The target is the flagella basal body P-ring formation protein FlgA, from Paracoccaceae.

Target sequence: MIRALILSLLITGPQAALADVLFATRTIRAAEVIDIGDVQRGQGDGPALRLEDVIGMEAQVTLYAGQPVHPSDVAVPAVIERNAPVILRFRQGALTIMAEGRALARARPGDIISVMNLQSRATVRGRVHPDGTVEVGS

Starting minibinder sequence: DDEEVIKALTGLLDYLQNPPDDSDEAKEEFANAVIDIILEFADSKDERIKELVSELAEYLKKRPKYYKFEKGGIRIEVD

Predicted structure:
């Protein structure tokens, strides 16, 4: 009497890592904001990215149709264009000062840029906030 | 030149404590100049300049009225 030992490999064989890779559905030019129809999920070689991490982001390079999207290909959109009017803001305790300025560079939230104070004509440096204001002396 | 800036800001603070012209028009002009100076020097890396900027900000906090520039629209709030 022979017990047929079926070789029960517990098949935890490597699940092919199903990366949720995002692919461009069209040519997306640098500085374009990526919309929901501009990317799709697929399988392939590339980093796993969630749609929520890419939709509403700005392309940093041109992406061609069928090209996988990498984290370095996207960034938060600029909120300030070069030469745009901006509000300079200074705060100390309860004091808030706001003045009109002209941005001297295109900028994203968190960037430190030069701004010309329109009243004094002095150039000052400040940090860009998501609402497009520039904070001086942070 | 940080030493020139320190000398100028120190002189300004001394002037503001004993202004020769105490009219409302003069007070408004000095407040506006102080605002622009704060905005220009607030990002200084020199600790002495930072201290002088802080003293100028304290000067503004003691003024109960705030005015907008006709050209620029400056808003000052004290909480």
């Amino acid at each position: 009497m022979i017990r047929a030992l079926i070789l029960s490999l517990l098949i935890t064989g490597p699940q092919a890592a199903l990366a949720d890779v995002l692919f461009a559905t069209r040519t997306i030019r640098a500085a374009e904001v990526i919309d929901i129809g501009d990317v799709q999920r697929g399988q392939g070689d590339g980093p796993a990215l969630r749609l929520e991490d890419v939709i509403g982001m700005e392309a940093q390079v041109t992406l061609y149709a069928g090209q996988p999207v990498h984290p370095s290909d996207v960034a938060v959109p600029a909120v300030i264009e070069r030469n745009a009017p901006v509000i300079l803001r200074f705060r100390q305790g309860a004091l808030t000062i706001m003045a009109e300025g002209r941005a001297l560079a295109r900028a994203r939230p968190g960037d430190i840029i030069s701004v010309m104070n329109l009243q004094s004509r002095a150039t000052v440096r400040g940090r860009v906030h998501p609402d497009g204001t520039v904070e001086v002396g942070s | 030149d940080d030493e020139e800036v320190i000398k100028a800001l120190t002189g300004l603070l001394d002037y503001l404590q004993n202004p020769p012209d105490d009219s409302d028009e003069a007070k408004e002009e000095f407040a506006n100049a102080v605002i622009d100076i704060i905005l220009e020097f607030a990002d200084s890396k020199d600790e002495r300049i930072k201290e002088l900027v802080s003293e100028l900000a304290e000067y503004l906090k003691k003024r109960p009225k705030y005015y907008k520039f006709e050209k620029g629209g400056i808003r000052i709030e004290v909480d």

Every structure and binding outcome described here is a computational prediction, not a measurement.

## Step 1: Two helices

What happens when the binder takes Asp36 to Glu, Ile38 to Phe and Glu40 to Tyr in helix 2, plus Ala57 to Ile in helix 3?

Predicted affinity falls sharply, and the variant cannot be placed reliably on the target. Originally, Asp36 hydrogen-bonds to target Asn117, while Ile38, Glu40 and Ala57 rest against target residues including Phe90, Ile97 and Ala122. Every replacement is larger, so crowding is plausible, but no single mutation can be blamed. The starting design remains the incumbent, the best so far.

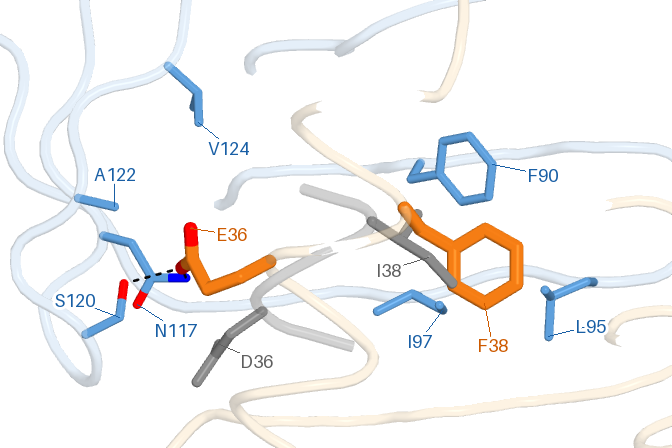
Asp36 to Glu and Ile38 to Phe near target Phe90, Ile97 and Asn117, with old side chains gray, new ones orange and target residues blue. Here and below, any dashes link polar atoms that lie close in one sampled model; the text goes by what most predictions agree on, which may be fewer bonds.

## Step 2: Loops and helix 3

How does the binder fare with Asp43 to Glu and Phe69 to Gly in loops, plus Ser54 to Leu and Leu60 to Gln in helix 3?

It is expected to be a much weaker binder, with no dependable bound structure. Leucine cannot reproduce Ser54's side-chain hydrogen bond to target Gln92, and glutamine is a polar substitute for Leu60 against target Leu95. Asp43 only grazes the target, and Phe69 makes no lasting contact, though removing its ring might loosen the binder's fold. All four mutations are dropped.

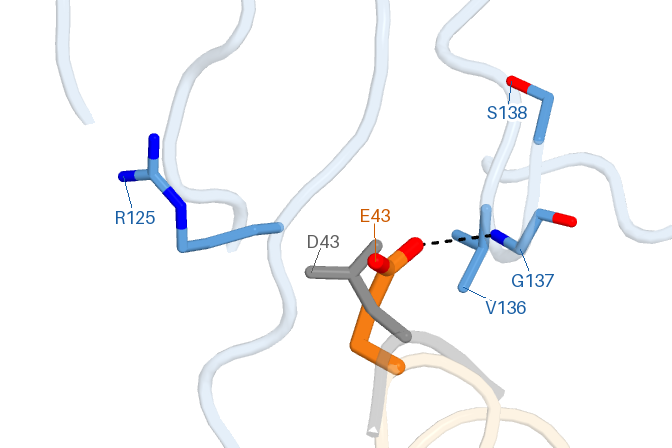
Asp43 to Glu beside target Arg125, Val136 and Gly137.

## Step 3: A branched residue at 42

What does Ala42 to Val do in the binder's loop after helix 2?

It is predicted to diminish binding greatly. Alanine's methyl group sits against target Phe90 and Val136, whereas the valine variant finds no convincing placement. The branched side chain may fit poorly among its current neighbors. Ala42 stays.

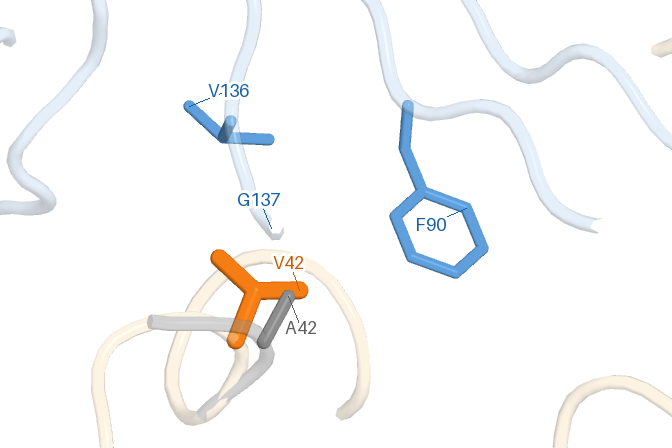
Ala42 to Val near target Phe90, Val136 and Gly137.

## Step 4: Before the strand

Does Gly73 to Asn, in the loop leading into the binder's strand, make a difference?

Predicted affinity is about the same. Glycine merely brushes target Met98 and Glu100, while asparagine lies against Glu100 and forms a backbone-to-backbone hydrogen bond with it. The added contact brings no clear benefit, and the incumbent stands.

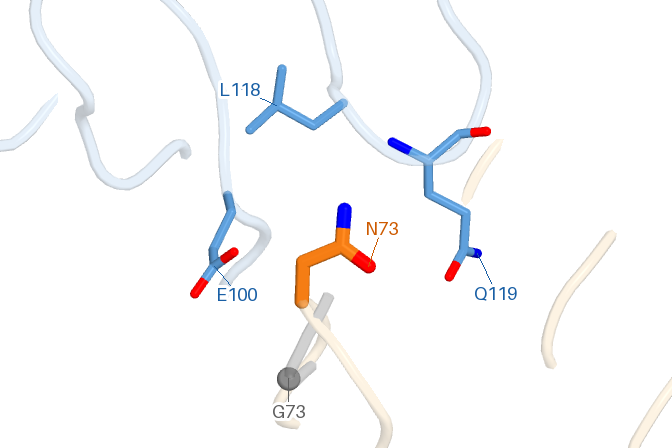
Gly73 to Asn beside target Glu100, Leu118 and Gln119.

## Step 5: A flexible residue at 42

What about Ala42 to Met in the binder?

This variant is expected to be a far weaker binder. No trustworthy complex emerges to show what replaces alanine's contacts with target Phe90 and Val136. Methionine is hydrophobic and flexible, but those properties alone do not seem to suffice here. The mutation is discarded.

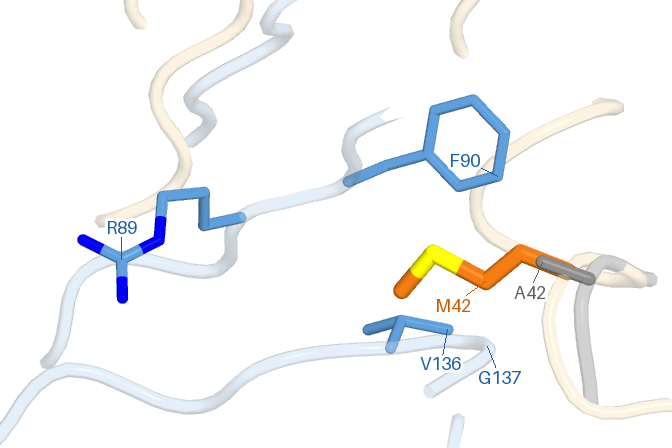
Ala42 to Met, overlaid on the earlier design's pose, near target Phe90, Val136 and Gly137.

## Step 6: An amide at 54

How does Ser54 to Asn in the binder's helix 3 turn out?

Predicted binding hardly changes. Serine's hydrogen bonds to target Gln92 give way to a glancing contact. Binder Ala57 and Ile74 also lose contacts, while binder Leu60 reaches target Ile97. The serine's bonds thus appear dispensable here, though the incumbent is retained.

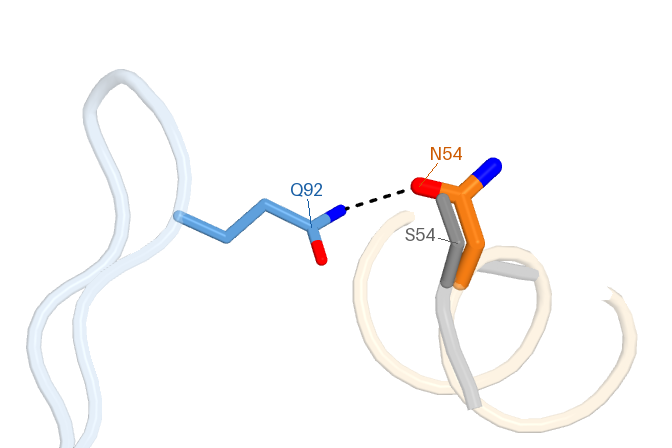
Ser54 to Asn next to target Gln92.

## Step 7: Along the strand

What follows from Val78 to Leu in the binder's strand?

Predicted affinity holds steady. Valine only skims target Ala94 and Leu95, while the longer leucine settles against Leu95. Binder Gly73 also gains a backbone hydrogen bond to target Glu100. These additions yield no clear advantage, so Val78 remains.

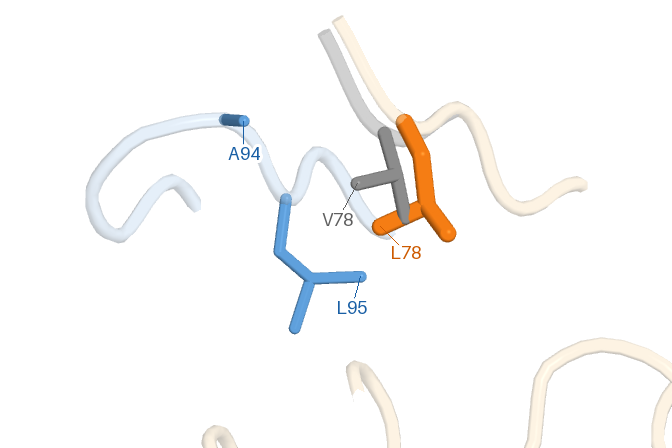
Val78 to Leu near target Ala94 and Leu95.

## Step 8: Helices and a loop

What if the binder combines Ile35 to Leu in helix 2, Ala57 to Val and Lys61 to Leu in helix 3, and Lys71 to Arg in a loop?

The set is predicted to diminish binding. Leu35 preserves the contact with target Ile97, Val57 adds one with Leu95, and Arg71 loses a faint touch on Glu100. Leu61 lies against target Ala94 and Leu95 but lacks lysine's hydrogen bond to the Gln92 backbone, and binder Ser54 loses its backbone bond to Gln92 too. The polar losses may outweigh the hydrophobic gains. None of the mutations is kept.

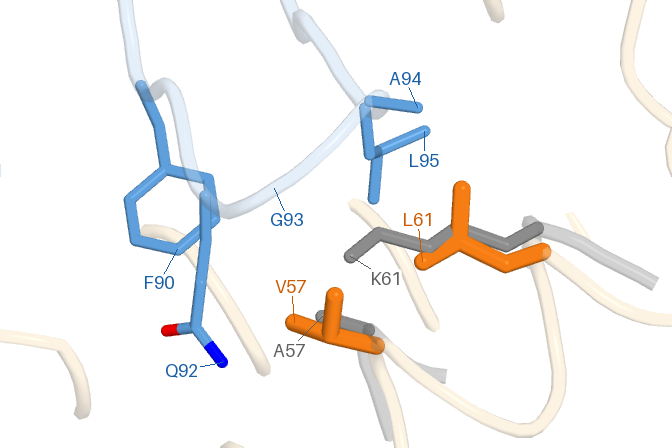
Ala57 to Val and Lys61 to Leu near target Phe90, Gln92 and Leu95.

## Step 9: An aromatic residue at 42

How does the binder respond to Ala42 to Tyr?

Predicted affinity rises, and this variant becomes the incumbent. The binder shifts on the target: tyrosine keeps alanine's contact with Phe90, leaves Val136, reaches Ile97 and Ala99, and hydrogen-bonds to Asn117 and Gln119. Binder Asp43 now meets target Phe90 and bonds to Asn117 and Ser120, while binder Ile35 and Asp36 lose their contacts.

A ring tipped with a hydroxyl can serve both hydrophobic and polar partners, which may explain why tyrosine outperforms valine and methionine in this background.

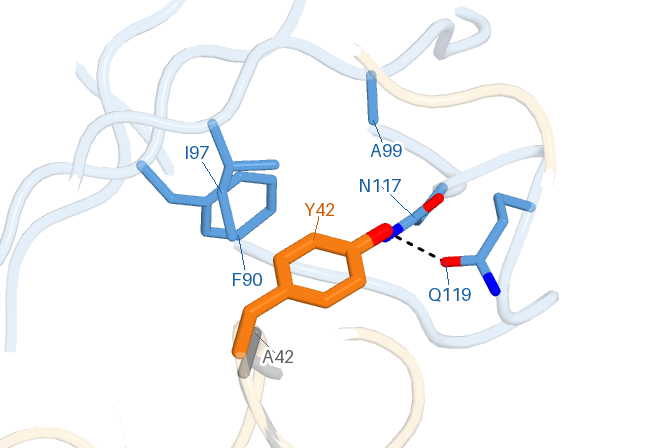
Ala42 to Tyr, with the old binder overlaid on the new pose, near target Phe90, Ile97, Asn117 and Gln119.

## Step 10: Loop, helix 3 and strand

What comes of the binder mutations Tyr42 to Val, Lys50 to Gln and Lys61 to Ile (both in helix 3), and Ile74 to Thr in the strand?

The result is expected to be a weaker binder. The pose moves again, with Val42 against target Phe90, Val136 and Gly137, and the hydrogen bonds of binder Tyr42 and Asp43 gone. Gln50 loses lysine's contact with target Gln92, and Thr74 only grazes the Ile97, Ala99 and Gln119 surface that isoleucine covered. New contacts from helix 2, and from Ile61 to target Leu95, apparently do not compensate. The Tyr42 design stays.

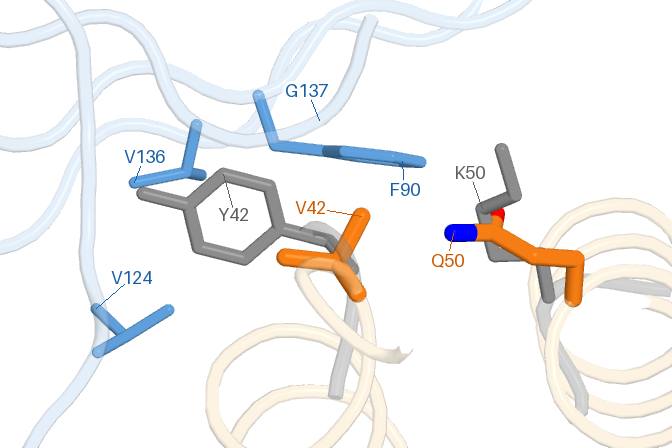
Tyr42 to Val and Lys50 to Gln, with the old binder overlaid on the new pose, and target Phe90, Val136 and Gly137.

## Step 11: A longer amide at 54

What is the effect of Ser54 to Gln in the binder?

Predicted affinity falls steeply. Serine rests on target Gln92, and glutamine extends this contact to Gly93. Meanwhile, binder Ile76 replaces Ile74 against target Ile97. These modest changes do not explain so large a drop. Ser54 is retained.

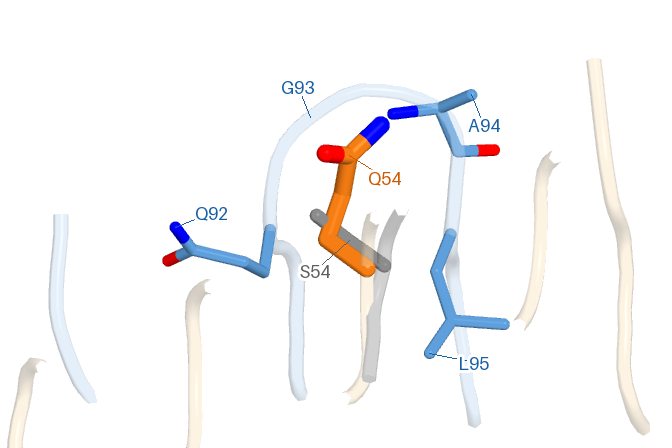
Ser54 to Gln beside target Gln92 and Gly93.

## Step 12: Helix 2, loops and strand

How does the binder do with Ile35 to Ala, Tyr42 to Val, Gly73 to Leu and Ile74 to Thr?

Together they are predicted to boost binding, and all four enter the incumbent. In a shifted pose, Ala35 meets target Ile97, which Ile35 had left, and Val42 sits against Phe90 and Gly137. Unlike the disengaged glycine, Leu73 lies against target Glu100 and Leu118, and its backbone hydrogen-bonds to Glu100 and Gln119. Thr74 keeps isoleucine's contact with target Ala99 and bonds to Gln119.

The hydrogen bonds of binder Tyr42 and Asp43 disappear, but binder Asn32 now bonds to target Gln119, and Asp36 to Asn117 and Gln119. This network may account for the gain. Val42 and Thr74 also appear in step 10, so their value seems to depend on the accompanying mutations, and none earns sole credit.

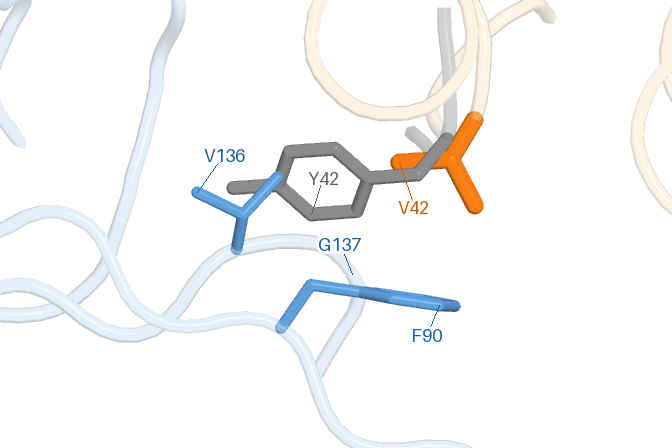
Tyr42 to Val, with the old binder overlaid on the new pose, near target Phe90, Val136 and Gly137.

## Step 13: The hydroxyl at 74

Does Thr74 to Val in the binder's strand matter?

Predicted affinity stays level. The similarly shaped valine keeps the contact with target Ala99 but has no hydroxyl to bond with Gln119. That bond seems inessential, perhaps because other binder residues also engage Gln119. Thr74 carries forward.

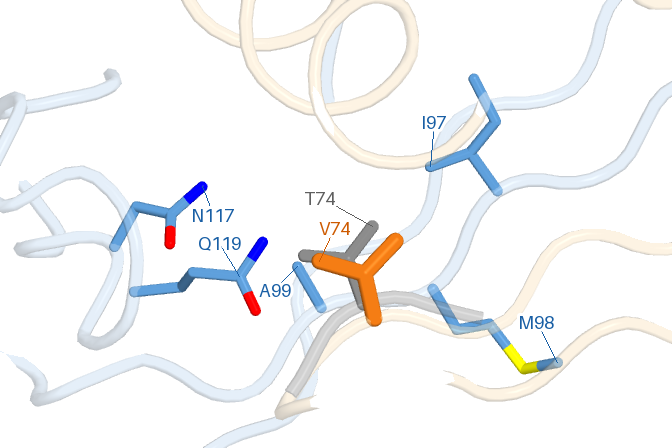
Thr74 to Val near target Ala99 and Gln119.

## Step 14: More bulk at 57

What does Ala57 to Ile do on its own in the binder's helix 3?

The variant is expected to bind about as well as the incumbent, which stays. Alanine lightly touches target Gln92 and Leu95, whereas isoleucine rests against Phe90 and Gln92. Binder Arg75 trades its side-chain contact with target Met98 for a salt bridge to Glu100. The extra bulk appears tolerated but unrewarded.

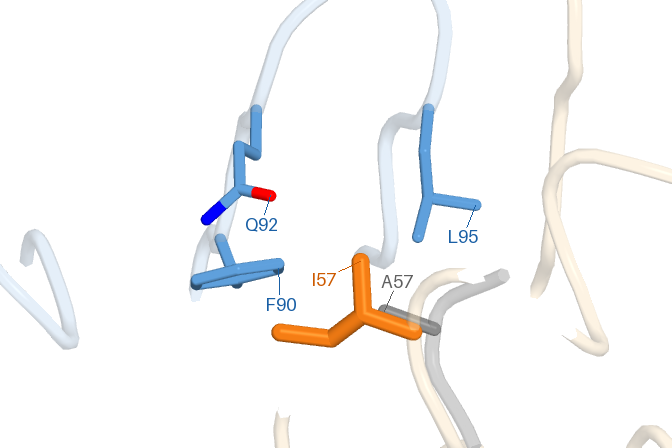
Ala57 to Ile near target Phe90, Gln92 and Leu95.

## Step 15: The charge at 36

What happens with Asp36 to Asn in the binder's helix 2?

Little changes in predicted binding. Asparagine preserves the hydrogen bonds to target Asn117 and Gln119, suggesting that these neutral partners need no charge opposite them. Binder Leu73 loses its hold on target Glu100 and Leu118, while Thr74 gains a backbone bond to Gln119. Asp36 remains.

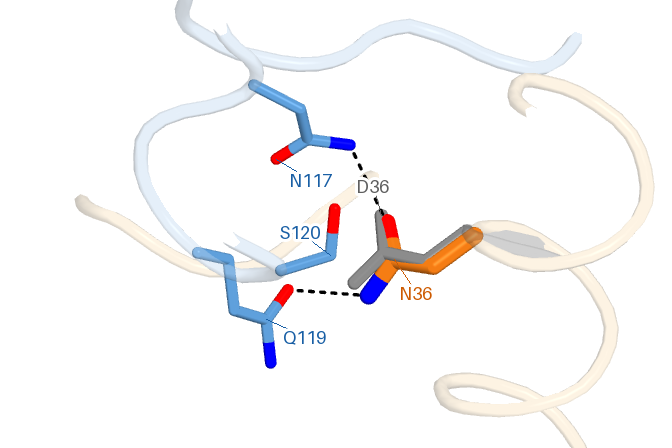
Asp36 to Asn beside target Asn117, Gln119 and Ser120.

## Step 16: A ring at 73

How does Leu73 to His affect the binder?

Predicted affinity is essentially unchanged. Histidine gives up leucine's contacts with target Glu100 and Leu118 and only brushes Met98 and Gln119. Binder Thr74 adds a backbone bond to Gln119, which may offset the loss. The incumbent keeps Leu73.

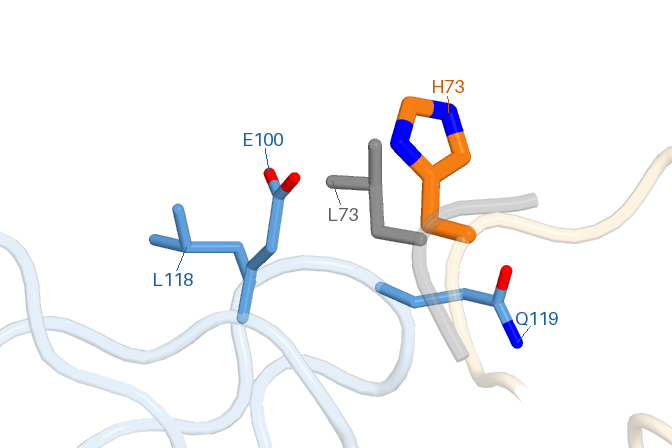
Leu73 to His near target Glu100, Leu118 and Gln119.

## Step 17: A shorter residue at 77

What results from Glu77 to Ser in the binder's strand?

It is predicted neither to boost nor to diminish binding appreciably. Both residues pair with target Thr96 through the backbone, which probably explains the tolerance. Binder Arg75 loses its side-chain contact with target Met98, and Thr74 gains a backbone bond to Gln119. The mutation is not adopted.

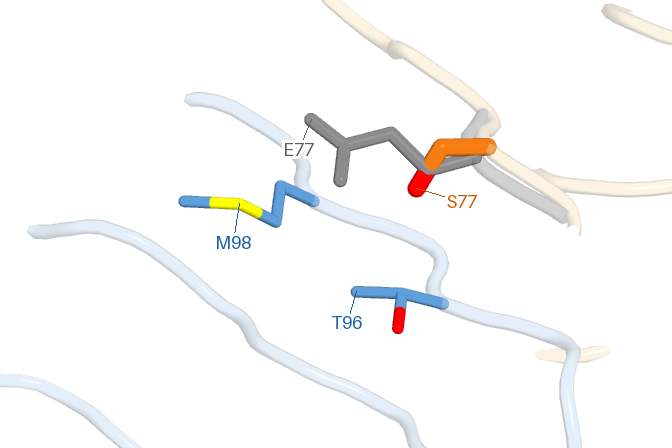
Glu77 to Ser beside target Thr96 and Met98.

## What the predictions favor

The best design comes from step 12 and is expected to be a much stronger binder than the start. It differs by Ile35 to Ala, Ala42 to Val, Gly73 to Leu and Ile74 to Thr.

Final sequence: DDEEVIKALTGLLDYLQNPPDDSDEAKEEFANAVADIILEFVDSKDERIKELVSELAEYLKKRPKYYKFEKGLTRIEVD

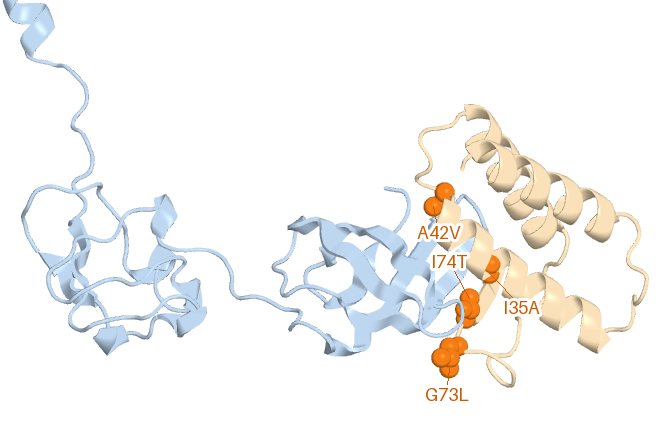
The final complex, with the target pale blue, the binder pale orange and side chains that differ from the start as orange spheres.

The predictions favor nonpolar side chains over target Phe90, Leu95 and Ile97, supplied by binder Ala35, Ile38, Leu39, Val42 and Leu60, with Lys61 lying against target Gln92 and Leu95. They also favor polar partners for target Asn117 and Gln119, here binder Asn32 and Asp36, with Asn serving equally well at 36.

Binder residues 73, 75, 77 and 79 pair through their backbones with target Glu100, Met98, Thr96 and Ala94. Side-chain identity appears flexible at 73 and 77, and either Thr or Val at 74 suits target Ala99.

The models argue against Gln at binder position 54, and against Val or Met at 42 as lone mutations of the start. Tyr works alone there, while Val is favored only alongside the other mutations of step 12. Added bulk at 57 or 78 brings more contact without a predicted gain, so mutations are best judged by how the whole binder sits on the target.